Nanobody recognition of a DUF6916 domain-containing protein from Azospirillaceae

A glycine-rich loop and an exposed stretch of strand pose an awkward chemical problem. Much of their surface is polar backbone, which must give up hydrogen bonds to water when a partner covers it. This site on a DUF6916 domain-containing protein from Azospirillaceae combined both features with charged residues and tyrosines. No experiment informed this study, and every structure and binding effect was predicted by computation.

Target sequence: MLDIVTRDMFFPHLDKKWVLEDGGGGYLELTLVKADPMHRTKIALVQRMPFLLIFRGPSDKIANEGTYNLSHPIVGTIEGVNVVPTMDLMDPDYPGARYYQVIFC

Starting nanobody: EVQLQASGGGLVQAGGSLRLSCAASGRNASKRAMAWFRQAPGKEREFVTAISWSGLISSYTDSVKGRFTISRDNAKNTVYLEMNSLKPEDTAVYYCATSDSSSLSNIPRDDELLYWGQGTQVTVSS

Predicted complex (target, then binder):
Amino acid sequence: MLDIVTRDMFFPHLDKKWVLEDGGGGYLELTLVKADPMHRTKIALVQRMPFLLIFRGPSDKIANEGTYNLSHPIVGTIEGVNVVPTMDLMDPDYPGARYYQVIFC
Amino acid sequence: EVQLQASGGGLVQAGGSLRLSCAASGRNASKRAMAWFRQAPGKEREFVTAISWSGLISSYTDSVKGRFTISRDNAKNTVYLEMNSLKPEDTAVYYCATSDSSSLSNIPRDDELLYWGQGTQVTVSS
Repeated sequence: MLDIVTRDMFFPHLDKKWVLEDGGGGYLELTLVKADPMHRTKIALVQRMPFLLIFRGPSDKIANEGTYNLSHPIVGTIEGVNVVPTMDLMDPDYPGARYYQVIFC
Repeated sequence: EVQLQASGGGLVQAGGSLRLSCAASGRNASKRAMAWFRQAPGKEREFVTAISWSGLISSYTDSVKGRFTISRDNAKNTVYLEMNSLKPEDTAVYYCATSDSSSLSNIPRDDELLYWGQGTQVTVSS
């Protein structure tokens, strides 16, 4: 039920660990580092404000672009989330970290 | 019981590339995570890379990150290791391996693996 997911489900859990599972025995722990609204330039019908999530992952594991289950102990599991590798945020505290974006429109 | 056949090794100059293959056959050969290990002469066998059975999540030891890429073709039950920017330190026998469990440790220890291929020699000349 991706269309009922809102930014407010994620924002209280910034800097917390989330888990990706690929349905094939793989999992990856990520840290939520951004949960930003995506304001549109035109007035849209009210269903959900679009938003962007950015996650930070470890340097030694790679998640390819694909569909995953995303979970947090409090939020629960969100199935069928499209995850896309994105640009390094260049945080000096996390050299070599890998970043992933998720967009809910 | 799973049988693994590694191939694609050879002699290559430093900076060169090779592609290794690991074909799985036998009962229950599908839906298995796969790992590559390597062993240089006089050294302990070490983890190189692993991939989930979906192919979406992979892991790499630090010394090969950015140079090696693991992938798989589940229609063929075959895992590939593309090795670029090879260094003399990469010289080793490369083994593919898997376990009975469908679960994957993202960096499996070699005692977690039950089925091993015979290995394929990779030699990188300076």

Residues were numbered sequentially along each chain, without an antibody numbering scheme. At the start, binder Ser52 and Ser54 in CDR2 hydrogen-bonded to target Asp22, while binder Leu56 and Ile57 lay against target Asp22 and Tyr68. The backbones of binder Leu56, Ser58 and Tyr60 paired with those of target Asn64, Ile62 and Asp60, respectively. Each mutant was made from, and compared with, the best design so far, called the incumbent.

1. The CDR3 replacement p.Ser102Ile was predicted to strengthen binding and was carried forward. Serine and isoleucine alike only grazed target Gly25, so direct contact did not explain the gain. Nearby, binder Leu104 acquired a backbone hydrogen bond with that glycine, suggesting that the branched side chain favored a better-placed CDR3 loop.

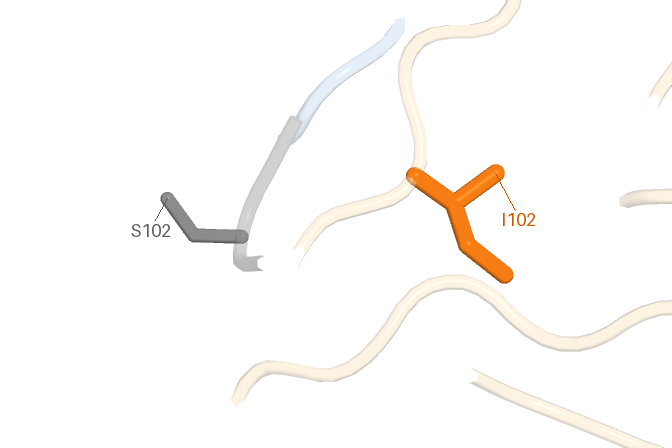
Close-up of p.Ser102Ile with the old binder laid onto the new pose, the old side chain gray and the new one orange; target residues, blue in close-ups, are too distant to appear here. Throughout, dashed lines are the polar contacts of just the one model drawn; the text counts only contacts that most of the models share.

2. In CDR2, p.Trp53Ser came out ahead in the prediction and joined p.Ser102Ile in the incumbent. Tryptophan had rested against target Gly23 and Gly24 and paired with the Gly24 backbone. Serine kept the Gly24 contacts and added a side-chain hydrogen bond to that backbone, a bond tryptophan had made in the starting design but not in the first mutant. A small hydroxyl group probably suited these exposed peptide groups better than a bulky ring.

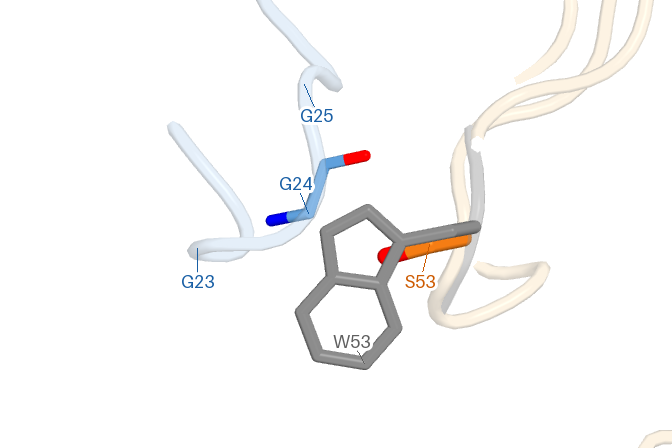
The p.Trp53Ser replacement beside target Gly23, Gly24 and Gly25.

3. The CDR3 mutant p.Leu104Tyr was predicted to bind worse. Leucine had covered target Gly25 and Gly26 while its backbone hydrogen-bonded to target Gly25 and Lys61. Tyrosine retained the Gly26 and Lys61 contacts but lost both the packing and the bond at Gly25, perhaps because its rigid ring could not settle as closely against the loop.

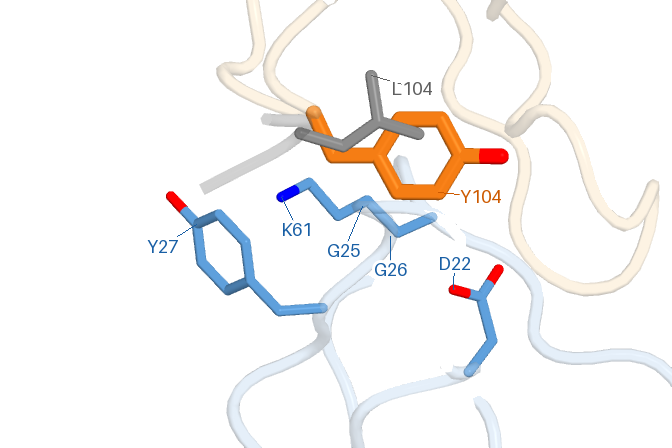
The p.Leu104Tyr replacement with target Asp22, Gly25, Gly26, Tyr27 and Lys61.

4. One position earlier, p.Ser103Thr was expected to reduce affinity. Either residue made only glancing contact with target Gly25, but in the mutant binder Leu104 no longer rested on that glycine. The added methyl group may have shifted the loop at its neighbor's expense.

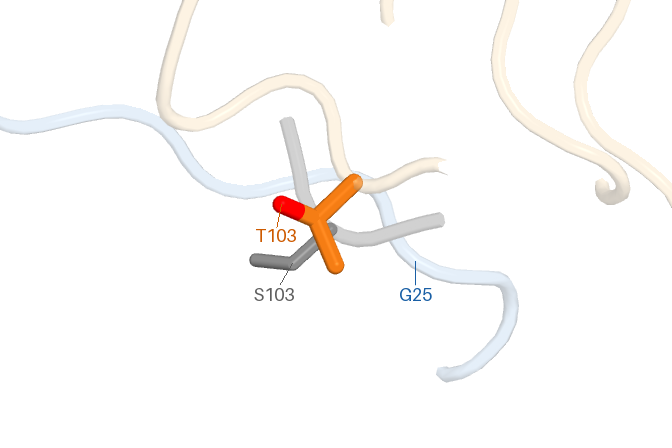
The p.Ser103Thr replacement near target Gly25.

5. In CDR2, p.Ser52Leu was predicted to weaken binding greatly. Leucine lay against target Gly26 but could not replace serine's hydrogen bond to target Asp22, and binder Ser53 lost its hold on target Gly24. New contacts from binder Ser54 to target Asp22 and from binder Ser59 to the target Asp60 backbone did not compensate. Nonpolar bulk apparently deprived the carboxylate of a partner and disturbed the adjacent residue.

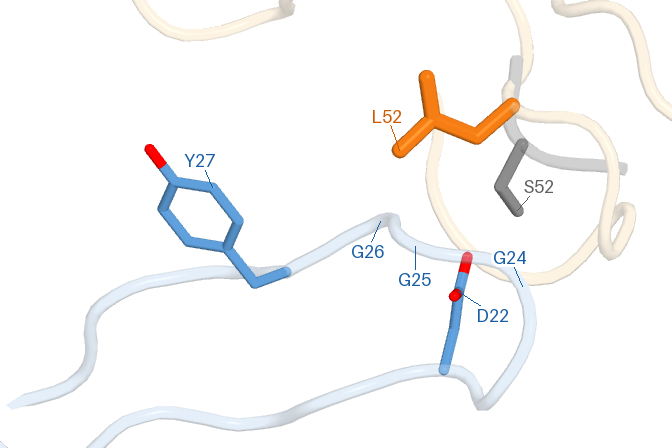
The p.Ser52Leu replacement with target Asp22 and Gly24 through Tyr27.

6. Removing the same side chain with p.Ser52Gly left the mutant far behind in the prediction. The bond to target Asp22 disappeared, and glycine scarcely reached target Gly24. Among other shifts, binder Leu104 lost its backbone bond with target Gly25. Since glycine added no bulk, the result suggested that the hydroxyl itself mattered, although extra flexibility may have contributed.

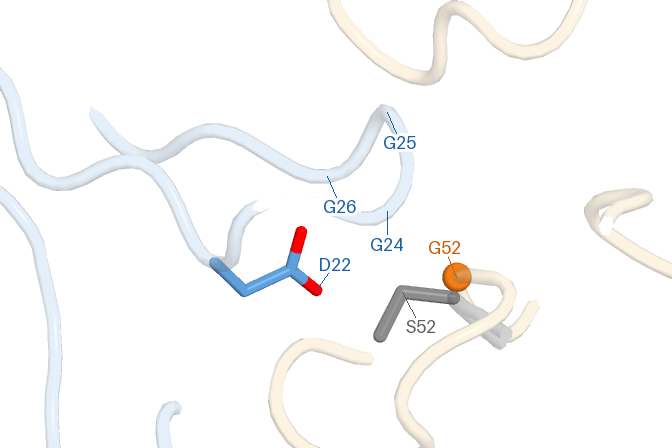
The p.Ser52Gly replacement with target Asp22 and Gly24 through Gly26.

7. The p.Ser52Arg mutant was predicted to bind far worse. Arginine could in principle have exchanged serine's hydrogen bond to target Asp22 for a salt bridge, but the complex could not be modelled reliably, leaving no contacts to interpret. Lack of room for the long side chain was one possibility.

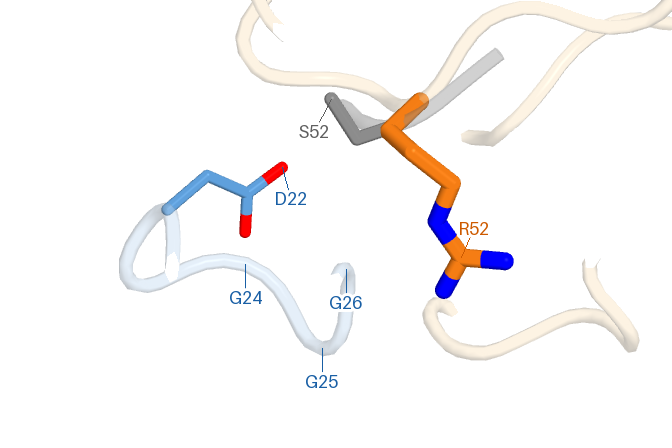
The p.Ser52Arg replacement with target Asp22 and Gly24 through Gly26.

8. In CDR3, p.Ser105Tyr left predicted binding about unchanged, and the incumbent stayed. Both residues leaned on target Tyr27. The aromatic ring found no additional partner, so this position seemed to accept a larger residue without rewarding it.

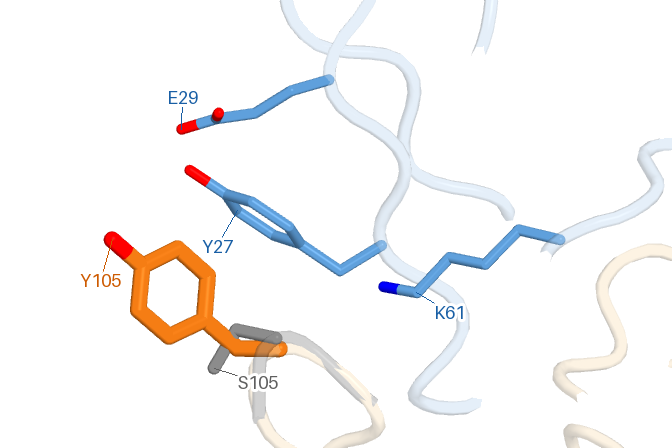
The p.Ser105Tyr replacement beside target Tyr27, Glu29 and Lys61.

9. The p.Leu104Met mutant came out roughly level in the prediction and was not adopted. Methionine reproduced leucine's packing on target Gly25 and Gly26, along with the backbone's bonds to target Gly25 and Lys61. A pliable nonpolar side chain of similar size appeared to serve equally well.

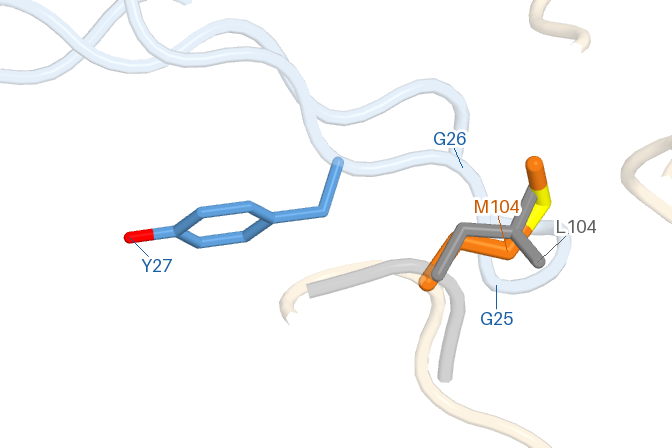
The p.Leu104Met replacement against target Gly25, Gly26 and Tyr27.

10. At the same position, p.Leu104Asp was predicted to diminish binding. Leucine's packing and backbone bonds gave way to faint contact with target Gly25 and Tyr27, and binder Ser105 also came away from that tyrosine. A carboxylate is costly to remove from water and was probably a poor cover for the glycines.

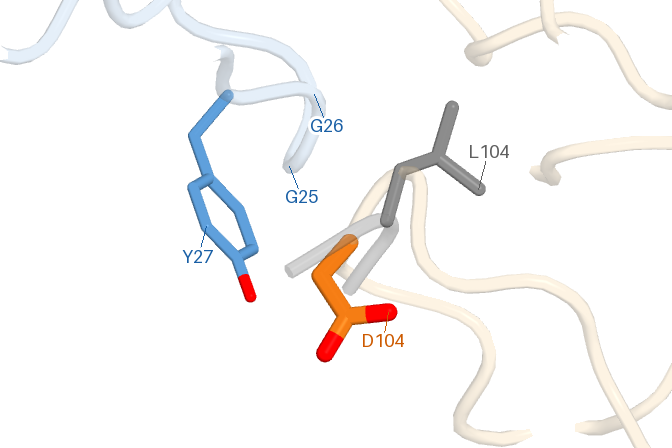
The p.Leu104Asp replacement with target Gly25, Gly26 and Tyr27.

11. The CDR2 replacement p.Ser52Asn was expected to reduce affinity sharply. Asparagine still hydrogen-bonded to target Asp22, yet binder Ser53 lost its backbone pairing and packing with target Gly24, and binder Ile57 traded contact with target Ala63 for Lys61. A hydrogen-bond donor was evidently insufficient here, and it probably also had to be small enough to leave its neighbors in place.

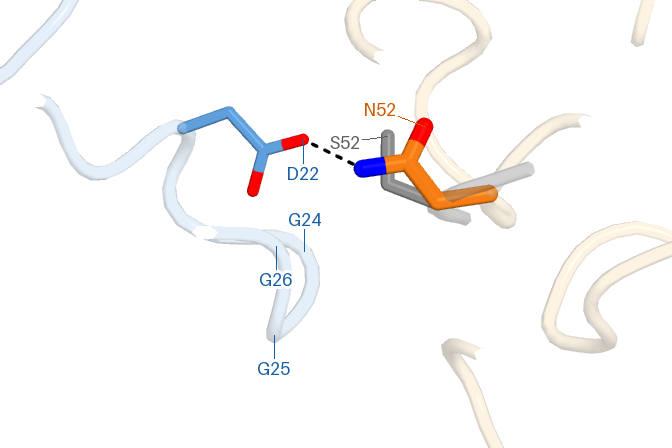
The p.Ser52Asn replacement with target Asp22 and Gly24 through Gly26.

12. Farther along CDR2, p.Ser58Arg came out far behind in the prediction. Arginine preserved serine's backbone pairing with target Ile62 and added a hydrogen bond to target Asn64, while binder Ile57 and Asn106 gained contacts with target Lys61. However, binder Ser53, Leu104 and Lys65 lost their packing against target Gly24, Gly25 and Ser59, respectively. The new contacts seemed to come at the cost of the overall fit.

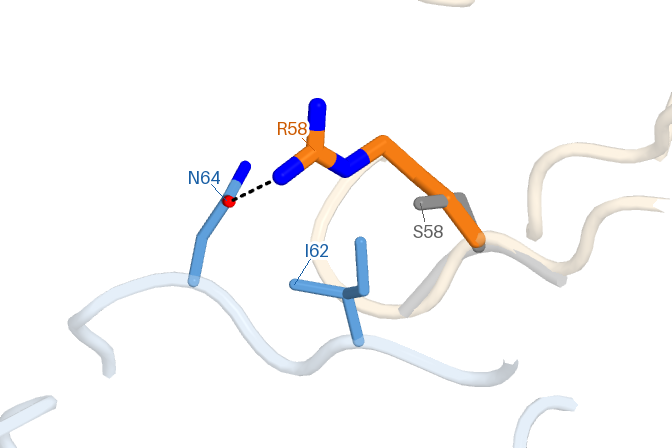
The p.Ser58Arg replacement beside target Ile62 and Asn64.

13. Also in CDR2, p.Gly55Thr was predicted to weaken binding. The backbone hydrogen bond to target Asn64 survived, and binder Ser54 and Ser105 gained contacts with target Asp22 and Lys61, respectively, but binder Leu104 lost its packing on target Gly25. Glycine allows backbone angles that threonine resists, so strain in the turn was a plausible cause.

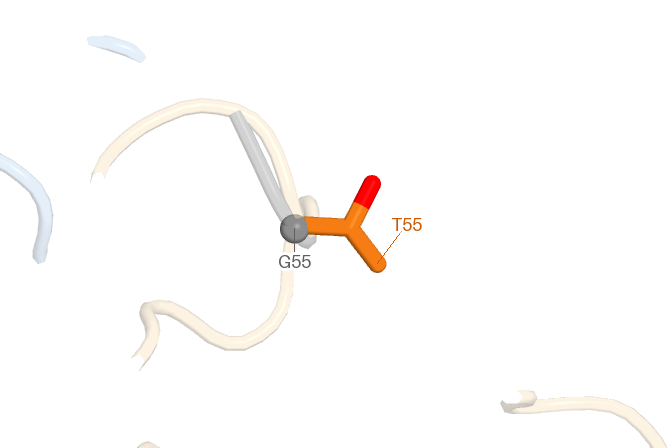
The p.Gly55Thr replacement, with no target residue near enough to be drawn.

14. The p.Ser58Lys mutant was predicted to bind worse. Lysine kept the backbone pairing with target Ile62, and the unchanged contacts offered no explanation. Together with the arginine result, this suggested that long, positively charged side chains were unsuitable here, without separating length from charge.

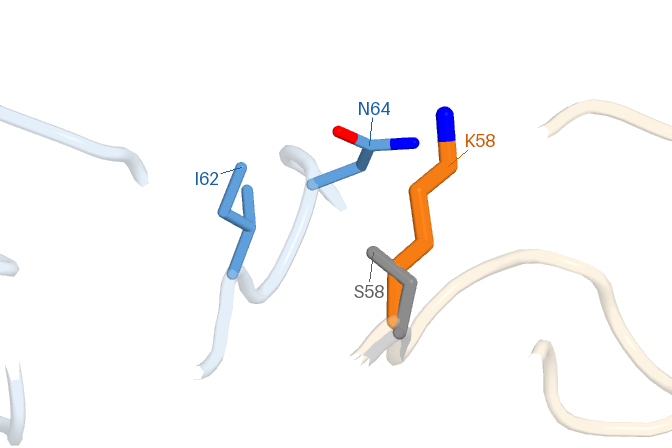
The p.Ser58Lys replacement beside target Ile62 and Asn64.

15. In CDR3, p.Leu104Thr was expected to reduce affinity. Threonine merely brushed target Gly25 and Gly26, and the backbone's bonds to target Gly25 and Lys61 were gone. Shorter, more polar and branched close to the backbone, it probably could not span the surface that leucine and methionine had covered.

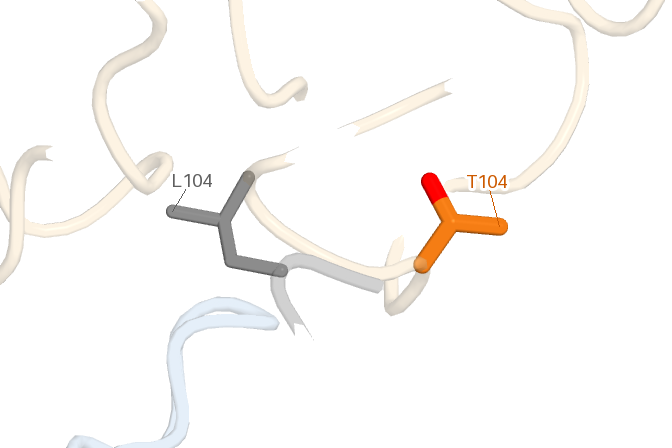
The p.Leu104Thr replacement with the old binder laid onto the new pose and no target residue near enough to be drawn.

16. The CDR2 replacement p.Ser52Asp was predicted to diminish binding severely. It placed a negative charge beside target Asp22, where serine had supplied a hydrogen bond. Aspartate did touch target Gly26 and bond to its backbone, but binder Leu104 lost its contacts with target Gly25 and Gly26. Repulsion between the carboxylates likely added to the difficulty of fitting anything larger than serine.

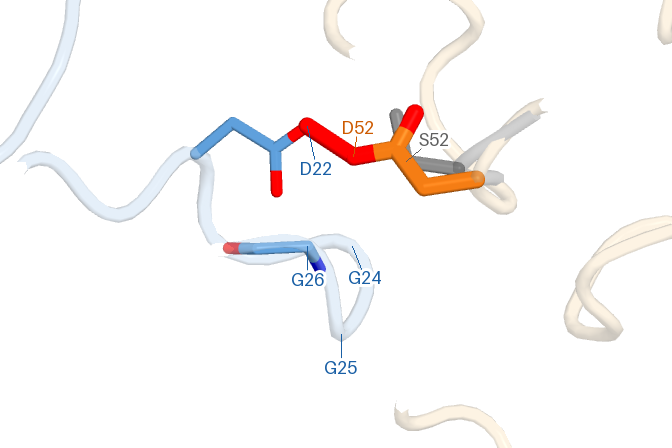
The p.Ser52Asp replacement with target Asp22 and Gly24 through Gly26.

17. At the adjacent position, p.Ser53Leu came out behind in the prediction. Leucine maintained packing and backbone pairing with target Gly24 but had no hydroxyl to offer that backbone, and binder Leu104 no longer lay against target Gly25. Like the comparison with tryptophan, this pointed to a preference for a small polar residue.

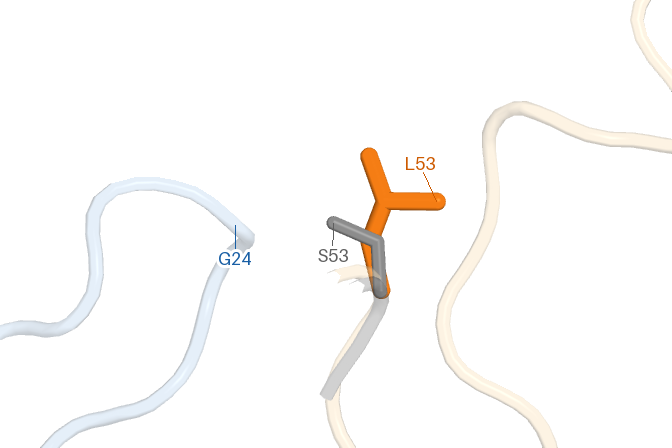
The p.Ser53Leu replacement beside target Gly24.

The best design overall was p.Trp53Ser/p.Ser102Ile. It was predicted to bind far better than the starting nanobody, and its interface was modelled with confidence.

Final nanobody: EVQLQASGGGLVQAGGSLRLSCAASGRNASKRAMAWFRQAPGKEREFVTAISSSGLISSYTDSVKGRFTISRDNAKNTVYLEMNSLKPEDTAVYYCATSDSISLSNIPRDDELLYWGQGTQVTVSS

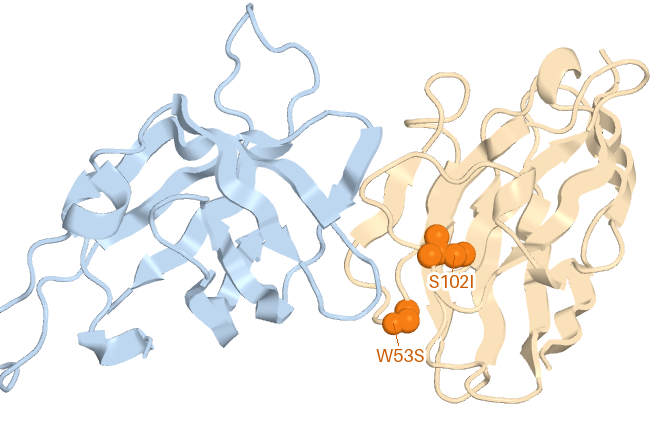
The whole final complex, with the target pale blue, the binder pale orange and the side chains introduced by p.Trp53Ser/p.Ser102Ile as orange spheres.

The predictions favored a binder that fitted closely against the target's backbone. Binder Leu56, Ser58 and Tyr60 paired with target Asn64, Ile62 and Asp60, and the nonpolar side chains of binder Leu56 and Ile57 covered the surface around target Asp22 and Tyr68. Of these binder positions only 58 was varied, and serine was preferred to lysine and especially arginine. Binder position 52 was the most demanding, apparently needing a compact hydroxyl for target Asp22, since every alternative tried there was predicted to be far worse.

Against the target's glycine-rich loop, the predictions favored a small polar serine at binder position 53 and a nonpolar leucine or methionine at 104, where tyrosine, aspartate and threonine were best avoided. In the supporting binder positions they preferred isoleucine to serine at 102 and disfavored threonine in place of Gly55 or Ser103, while 105 accepted either serine or tyrosine. Replacements that loosened the binder's contact with target Gly24 through Gly26 were consistently predicted to weaken binding, even when they made new contacts elsewhere.